Target: a TIGR02450 family Trp-rich protein from Myxococcota, possibly a single domain of it.

Target sequence: MPRVQRRFLLHSRWTAIAPTASRDGQRHFEVVAVIGDLVTLRAVLTRYDHQLAIAALEDPATWALGWQSIPATP

Starting nanobody, numbered sequentially along the chain: QVQLQESGGGLVQAGGSLRLSCAASERTLSDYVVGWFRQGPGKEREFAAAIIFREGITYYADSVKGRFTISRDNDKNTVYLQMNSLKPDDTAVYYCAAQDELELRALIRPENYDYWGQGTQVTVSS

Folding the sequences together gives this model.
């Protein structure tokens, strides 16, 4: 399967679409490091860093490229 | 470079509402995060709300969540803070501020914002 393009990953902007992808309640992140198969995501609001596998970003049900609004659900 | 001017402050009774405006000139806000900070009597300046202007993504301090709404109008180059269910503890000078989205720093820290309005007083009487 095609993966996110590693060479454009640094500084890319991401939204945790699924609640299970959130970290500390945060949904919007910037990639600040890429080391091996890991990416470091920095939360926009808190600036706390979170690591995850690059492969996790490839699931479009879980992660979206860009900072997107997350609709409220009933 | 971006110049900010707040308006809409005033005196209101508890439970009431006010809408603050932060109008920008010289530069479009599209490249900025705009925050509202407030400083109550004897307190330090604290974060209330922020919006990433281009994307429309919003953040709120827990103390105002559900009562305040930050929004933007691209055509007017303006950010608004709708304040509902006001409490005496909301009494403060409210400042809008901007930081460059390209060199983004933590949204909740006033020292990360390079451009500030002069502030507008909000007084909530009990």
């Amino acid at each position: 399967m095609p993966r996110v393009q590693r060479r454009f990953l640094l500084h890319s902007r991401w939204t945790a679409i699924a609640p299970t992808a959130s970290r500390d309640g945060q949904r919007h992140f910037e990639v600040v490091a890429v080391i091996g198969d890991l990416v470091t995501l920095r939360a926009v609001l808190t600036r706390y860093d979170h690591q995850l596998a690059i492969a996790a970003l490839e699931d479009p049900a879980t992660w979206a490229l860009g900072w997107q609004s997350i609709p409220a659900t009933p | 470079q971006v110049q900010l001017q707040e308006s809409g402050g005033g005196l209101v009774q508890a439970g009431g509402s006010l809408r603050l405006s932060c109008a920008a000139s010289e530069r479009t806000l599209s490249d900025y995060v705009v925050g509202w900070f407030r400083q109550g009597p004897g307190k330090e300046r604290e974060f209330a709300a922020a919006i990433i202007f281009r994307e429309g993504i919003t953040y709120y301090a827990d103390s105002v969540k559900g009562r305040f709404t930050i929004s933007r109008d691209n055509d007017k180059n303006t950010v608004y803070l709708q304040m509902n269910s006001l409490k005496p503890d909301d009494t403060a000078v409210y400042y809008c501020a901007a930081q460059d989205e390209l060199e983004l720093r933590a949204l909740i820290r006033p020292e990360n914002y390079d451009y500030w309005g002069q502030g507008t007083q909000v007084t909530v009487s009990s």

All structures and outcomes here come from computation, so every verdict reflects a predicted interface and no measured affinity.

## Candidate 1

The substitutions are I52Y + I57T, both in the binder's CDR2. I52 rests on target W67, while I57 lies against target H28, W67, Q68 and S69. The resulting nanobody is predicted to bind much more loosely than the starting baseline, which stays. No reliable pose emerges. A bulkier ring at 52 or a smaller, more polar side chain at 57 could disturb the packing around W67.

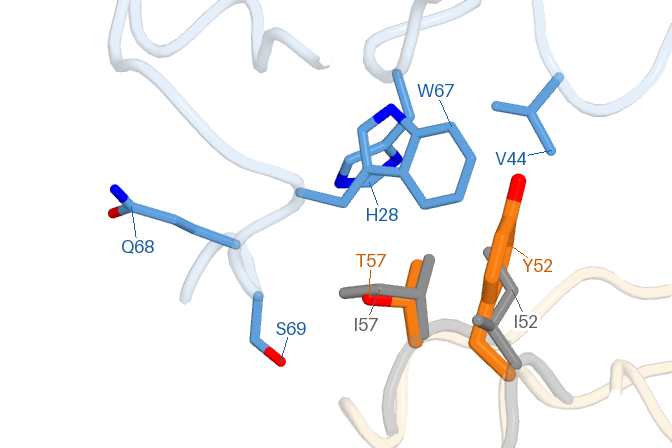
I52Y + I57T overlaid on the baseline pose near target H28, W67, Q68 and S69, with old side chains gray, new ones orange and target residues blue. Each close-up shows one of several predicted models, with close polar atoms joined by dashes; the text goes by what most predictions agree on, which may be fewer bonds.

## Candidate 2

L104W + R105Q alters CDR3. Binder L104 touches target V44 and W67 and hydrogen-bonds through its backbone to target R47, which binder R105 only grazes. If these substitutions were made, binding would probably be severely compromised, so the baseline stands. The complex cannot be modelled with confidence. Tryptophan may be too large for the leucine's place, though its effect cannot be separated from the glutamine's.

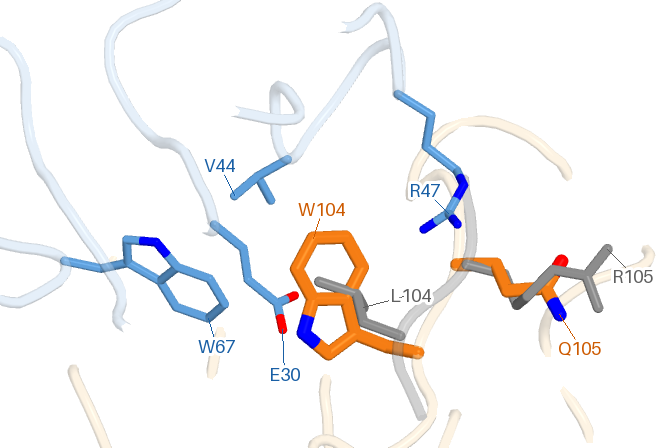
L104W + R105Q beside target V44, R47 and W67.

## Candidate 3

Y59F removes a hydroxyl from CDR2, where the tyrosine hydrogen-bonds to target H28 and leans on target V44 and L45. The prediction is favorable, and Y59F enters the baseline. F59 gives up the hydrogen bond but keeps both nonpolar contacts. The ring seems to be what matters here, and the hydroxyl's bond may not repay the cost of taking it out of water.

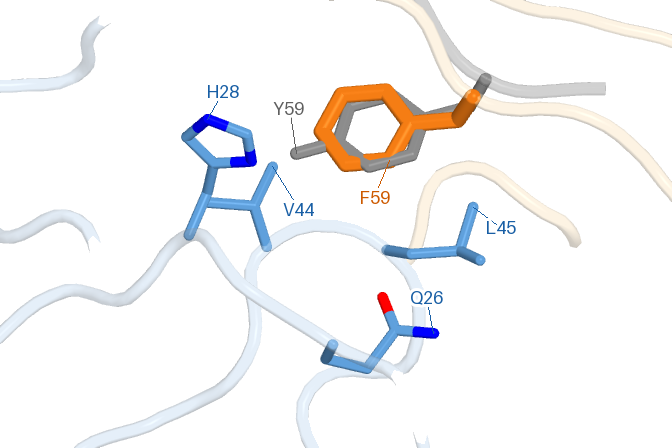
Y59F with target H28, V44 and L45.

## Candidate 4

In I57E + L107F, the isoleucine being replaced contacts target H28, W67, Q68 and S69. The leucine, in CDR3, sits against target V44 and L45 and shares a backbone-to-backbone hydrogen bond with L45. Here the pair sharply lowers predicted binding and is dropped. With no dependable pose, a buried charge at 57 and crowding at 107 are both plausible causes.

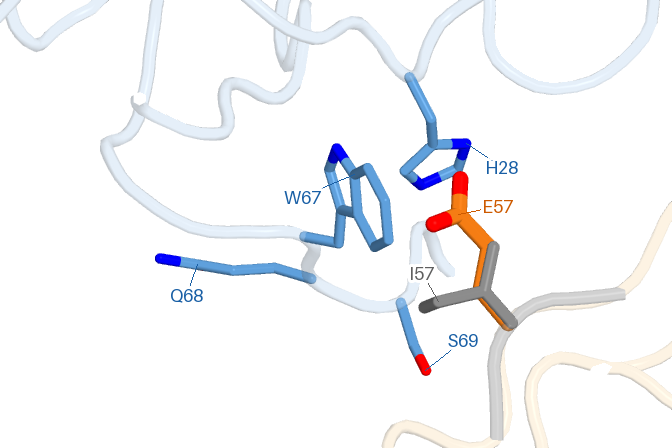
I57E overlaid on the baseline pose, with target H28, W67, Q68 and S69.

## Candidate 5

R105D reverses the charge of a CDR3 residue that just brushes target V44 and R47. The result is modelled as a looser binder than the baseline and is not kept. D105 does pack against R47 and form a salt bridge with it, but binder E55 loses its packing on target W67. An exposed salt bridge often gains little over hydration, and this one may not offset the loss elsewhere.

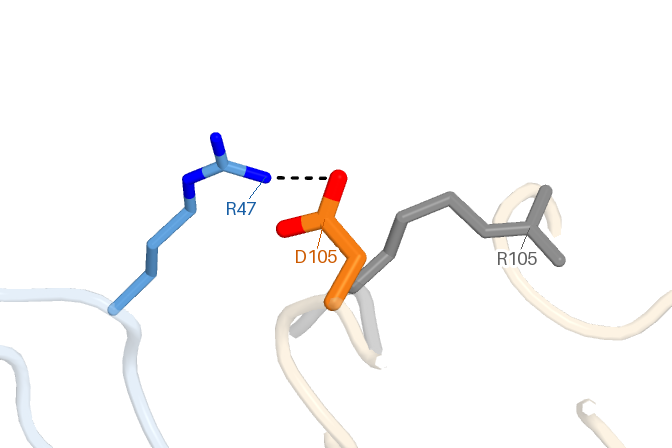
R105D next to target R47.

## Candidate 6

E55D shortens a CDR2 side chain that forms a salt bridge with target R13 and lies against target W67. With this substitution, binding would be expected to suffer badly, and glutamate stays. No convincing pose is found. Since the charge is unchanged, reach is the likely issue: glutamate's extra methylene may let it meet R13 while also covering W67.

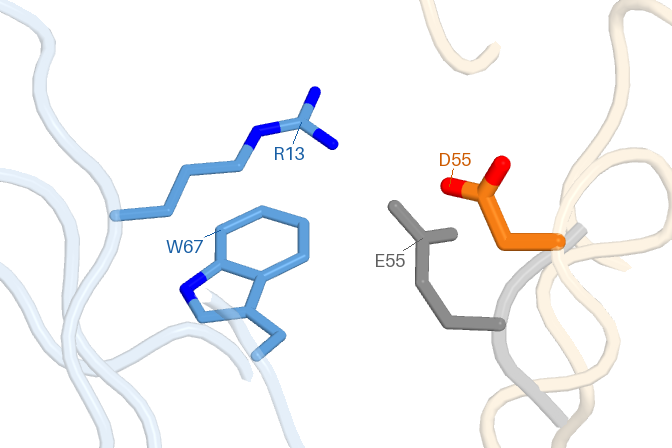
E55D with target R13 and W67.

## Candidate 7

A106N + I108L changes two CDR3 residues. A106 touches target T46 and R47, and I108 touches target L45. The computed effect is favorable, and both join Y59F in the baseline.

N106 packs on T46 and hydrogen-bonds to its backbone, while L108 keeps the L45 contact. Binder framework residue F47 no longer touches L45. The new hydrogen bond could explain the gain, but so could a better-fitting leucine.

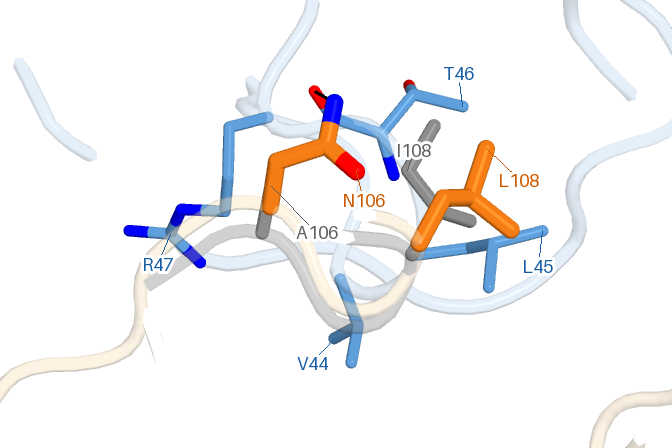
A106N + I108L along target V44, L45, T46 and R47.

## Candidate 8

L107N puts a polar side chain of similar size where leucine meets target V44 and L45 and makes its backbone bond to L45. Here the substitution greatly lowers predicted binding, and L107 is retained. The model settles on no trustworthy pose. Asparagine could in principle make the same backbone bond, so the loss probably comes from removing nonpolar cover from V44 and L45.

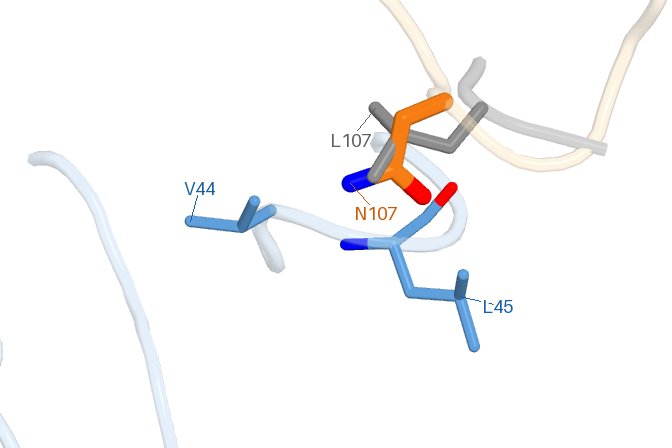
L107N overlaid on the baseline pose beside target V44 and L45.

## Candidate 9

I57E + F59Y replaces the isoleucine on target H28, W67, Q68 and S69, and restores tyrosine where F59 contacts target V44 and L45. This candidate is computed to bind far more loosely than the baseline and is set aside. Its placement on the target is uncertain. Y59 was compatible with a pose in the starting design, so suspicion falls mainly on the glutamate, although I57E has not been tested alone.

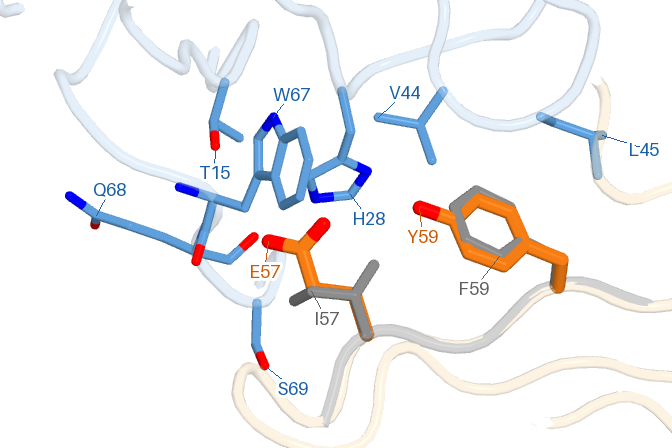
I57E + F59Y overlaid on the baseline pose, with target H28, V44, L45 and W67.

## Candidate 10

I57F + E101D enlarges the side chain facing target H28, W67, Q68 and S69. It also shortens CDR3's E101, which forms a salt bridge with target R13 and touches target W67. Were both made, binding would probably be heavily compromised, and neither is kept. There is no reliable pose to inspect. The ring may not fit, or the aspartate may fall short of R13, as suspected at position 55.

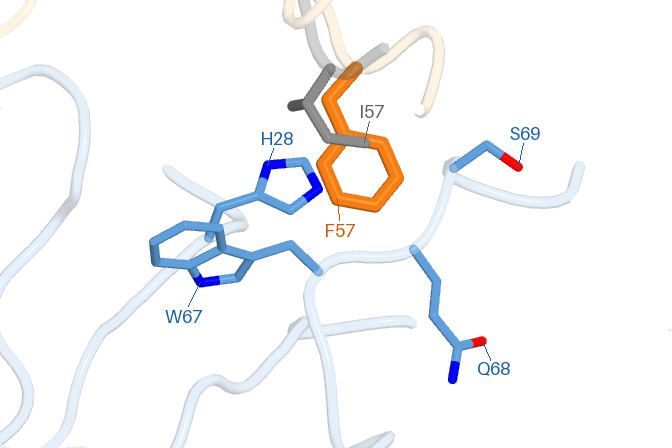
I57F with target H28, W67, Q68 and S69.

## Candidate 11

L102R + E103R places two arginines in CDR3. L102 makes only glancing contact with target R13, and E103 has no consistent contact with the target. The predicted effect is favorable, and both are carried into the baseline.

Neither arginine touches the target steadily, and binder E101 loses its packing on target W67. The contacts do not explain the improvement; an indirect effect on loop shape is one possibility.

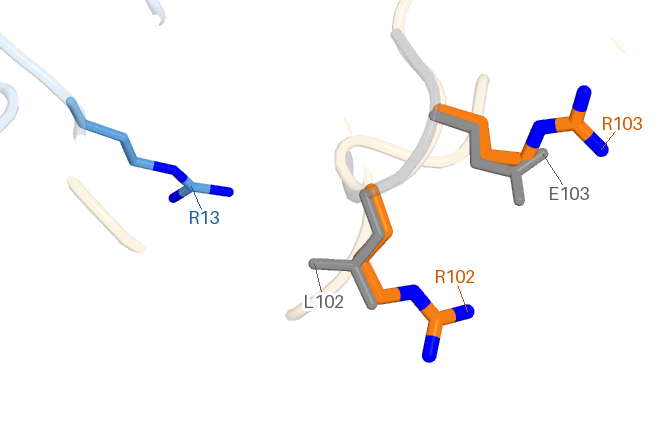
L102R + E103R, shown with target R13.

## Candidate 12

Next is I52L + L104N. I52 rests on target W67, while L104 packs against target V44, R47 and W67 and bonds through its backbone to R47. Here the pair lowers predicted binding steeply, leaving the baseline unchanged.

L52 keeps W67 and also reaches V44. N104 only packs on R47, having lost V44, W67 and the hydrogen bond. These losses point toward position 104, though a contribution from I52L cannot be excluded.

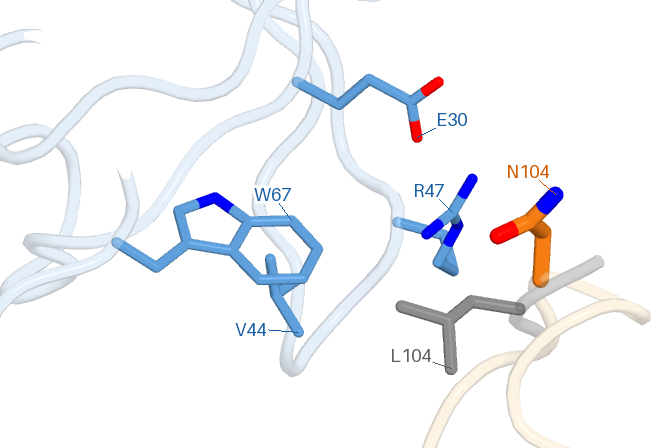
L104N among target V44, R47 and W67.

## Candidate 13

I52K + L107Y replaces the isoleucine on target W67 and the leucine that covers target V44 and L45 and bonds to the L45 backbone. The candidate comes out as a much looser binder than the baseline in the prediction and is discarded. No credible pose results. Lysine brings a charge to a nonpolar contact and tyrosine adds bulk, and either could be responsible.

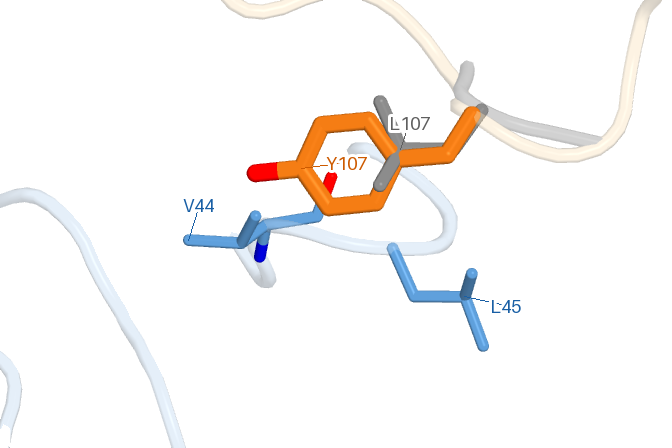
L107Y overlaid on the baseline pose next to target V44 and L45.

## Candidate 14

L107K changes only the leucine lying on target V44 and L45, with its backbone bond to L45. If lysine were put here, binding would probably be seriously compromised, so leucine remains. The pose is unresolved. Lysine's long aliphatic stem apparently cannot stand in for a branched, uncharged side chain. Together with L107N, this suggests that the patch tolerates polar groups poorly.

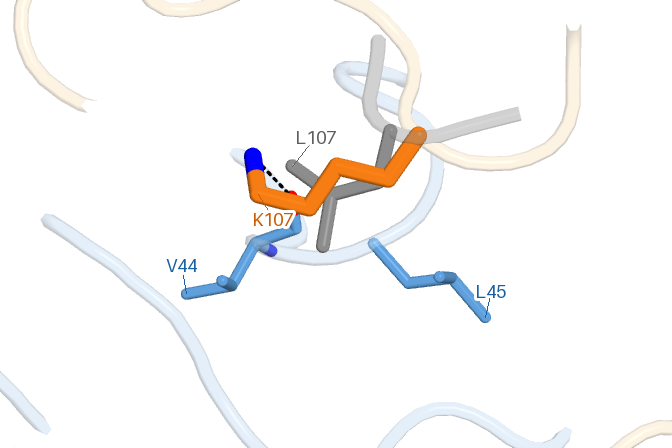
L107K facing target V44 and L45.

## Candidate 15

N106D swaps an amide for a carboxylate at the residue that packs on target T46 and hydrogen-bonds to its backbone. The prediction is strongly unfavorable, and N106 stays.

D106 leaves T46 and lies against target R47. Binder L104 loses both its packing and its backbone bond to R47, and binder E55 loses its salt bridge to target R13, although binder E101 gains a backbone bond to R13. Aspartate lacks asparagine's side-chain hydrogen-bond donor, and its attraction to R47 may pull the loop out of place. As with R105D, an acid near R47 brings no predicted benefit.

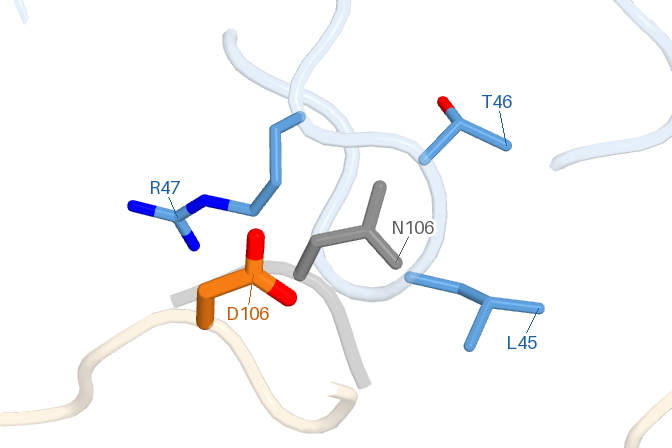
N106D with target L45, T46 and R47.

## Candidate 16

I57Y introduces an aromatic ring where the baseline isoleucine contacts target H28, W67 and Q68. Here the substitution markedly lowers computed binding and is not adopted. No pose is well supported. This single change implicates position 57 directly. A preference for a compact, nonpolar side chain would fit both this result and the earlier pairs containing threonine, glutamate or phenylalanine.

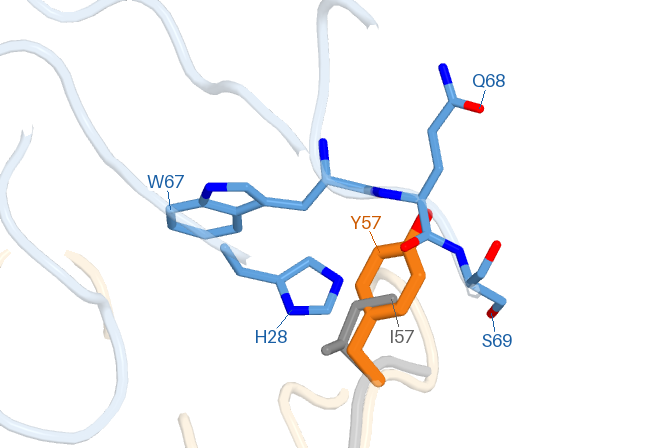
I57Y overlaid on the baseline pose near target H28, W67, Q68 and S69.

## Candidate 17

I57Q + N106F alters the isoleucine on target H28, W67 and Q68 and the asparagine that touches target T46 and bonds to its backbone. The resulting design is expected to bind far more loosely than the baseline, which is kept. The model offers no firm pose. Glutamine makes position 57 polar and phenylalanine cannot make the side-chain hydrogen bond at 106, so either may contribute.

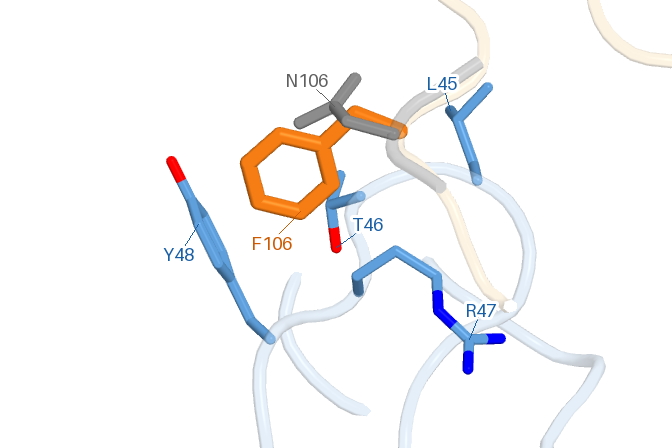
N106F overlaid on the baseline pose, with target L45, T46, R47 and Y48.

## What the predictions favor

The best design is candidate 11, carrying Y59F + L102R + E103R + A106N + I108L. It is predicted to bind much better than the starting nanobody, with moderate confidence in its modelled interface.

Final sequence: QVQLQESGGGLVQAGGSLRLSCAASERTLSDYVVGWFRQGPGKEREFAAAIIFREGITFYADSVKGRFTISRDNDKNTVYLQMNSLKPDDTAVYYCAAQDERRLRNLLRPENYDYWGQGTQVTVSS

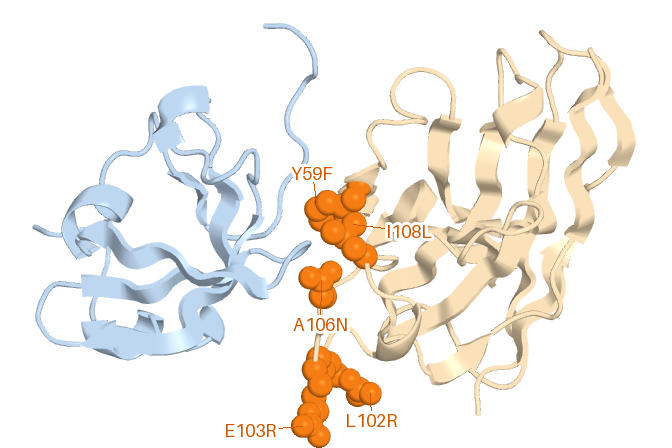
The whole final complex, with the target pale blue, the binder pale orange and side chains that differ from the start as orange spheres.

The predictions favor nonpolar cover for target V44, L45 and W67. Binder F59 and L107 lie on V44 and L45, L108 adds to L45, and L104 spans V44 and W67. I52 and I57 also pack on W67. Phenylalanine is preferred to tyrosine at 59, while branched aliphatic residues fare best at 52, 57, 104 and 107. The evidence is clearest at 57 and 107, since 52 and 104 were changed only in pairs.

The favored polar contacts are salt bridges from binder E55 and E101 to target R13, backbone bonds from binder L104 and L107 to target R47 and L45 respectively, and a bond from the neutral binder N106 to the target T46 backbone. Arginines at binder 102 and 103 help as a pair, for reasons the contacts leave open.

The predictions argue against shortening binder E55, and perhaps E101, against rings or polar groups at 57 and 107, and against aspartate at 105 or 106, even with the target's positive R47 close by.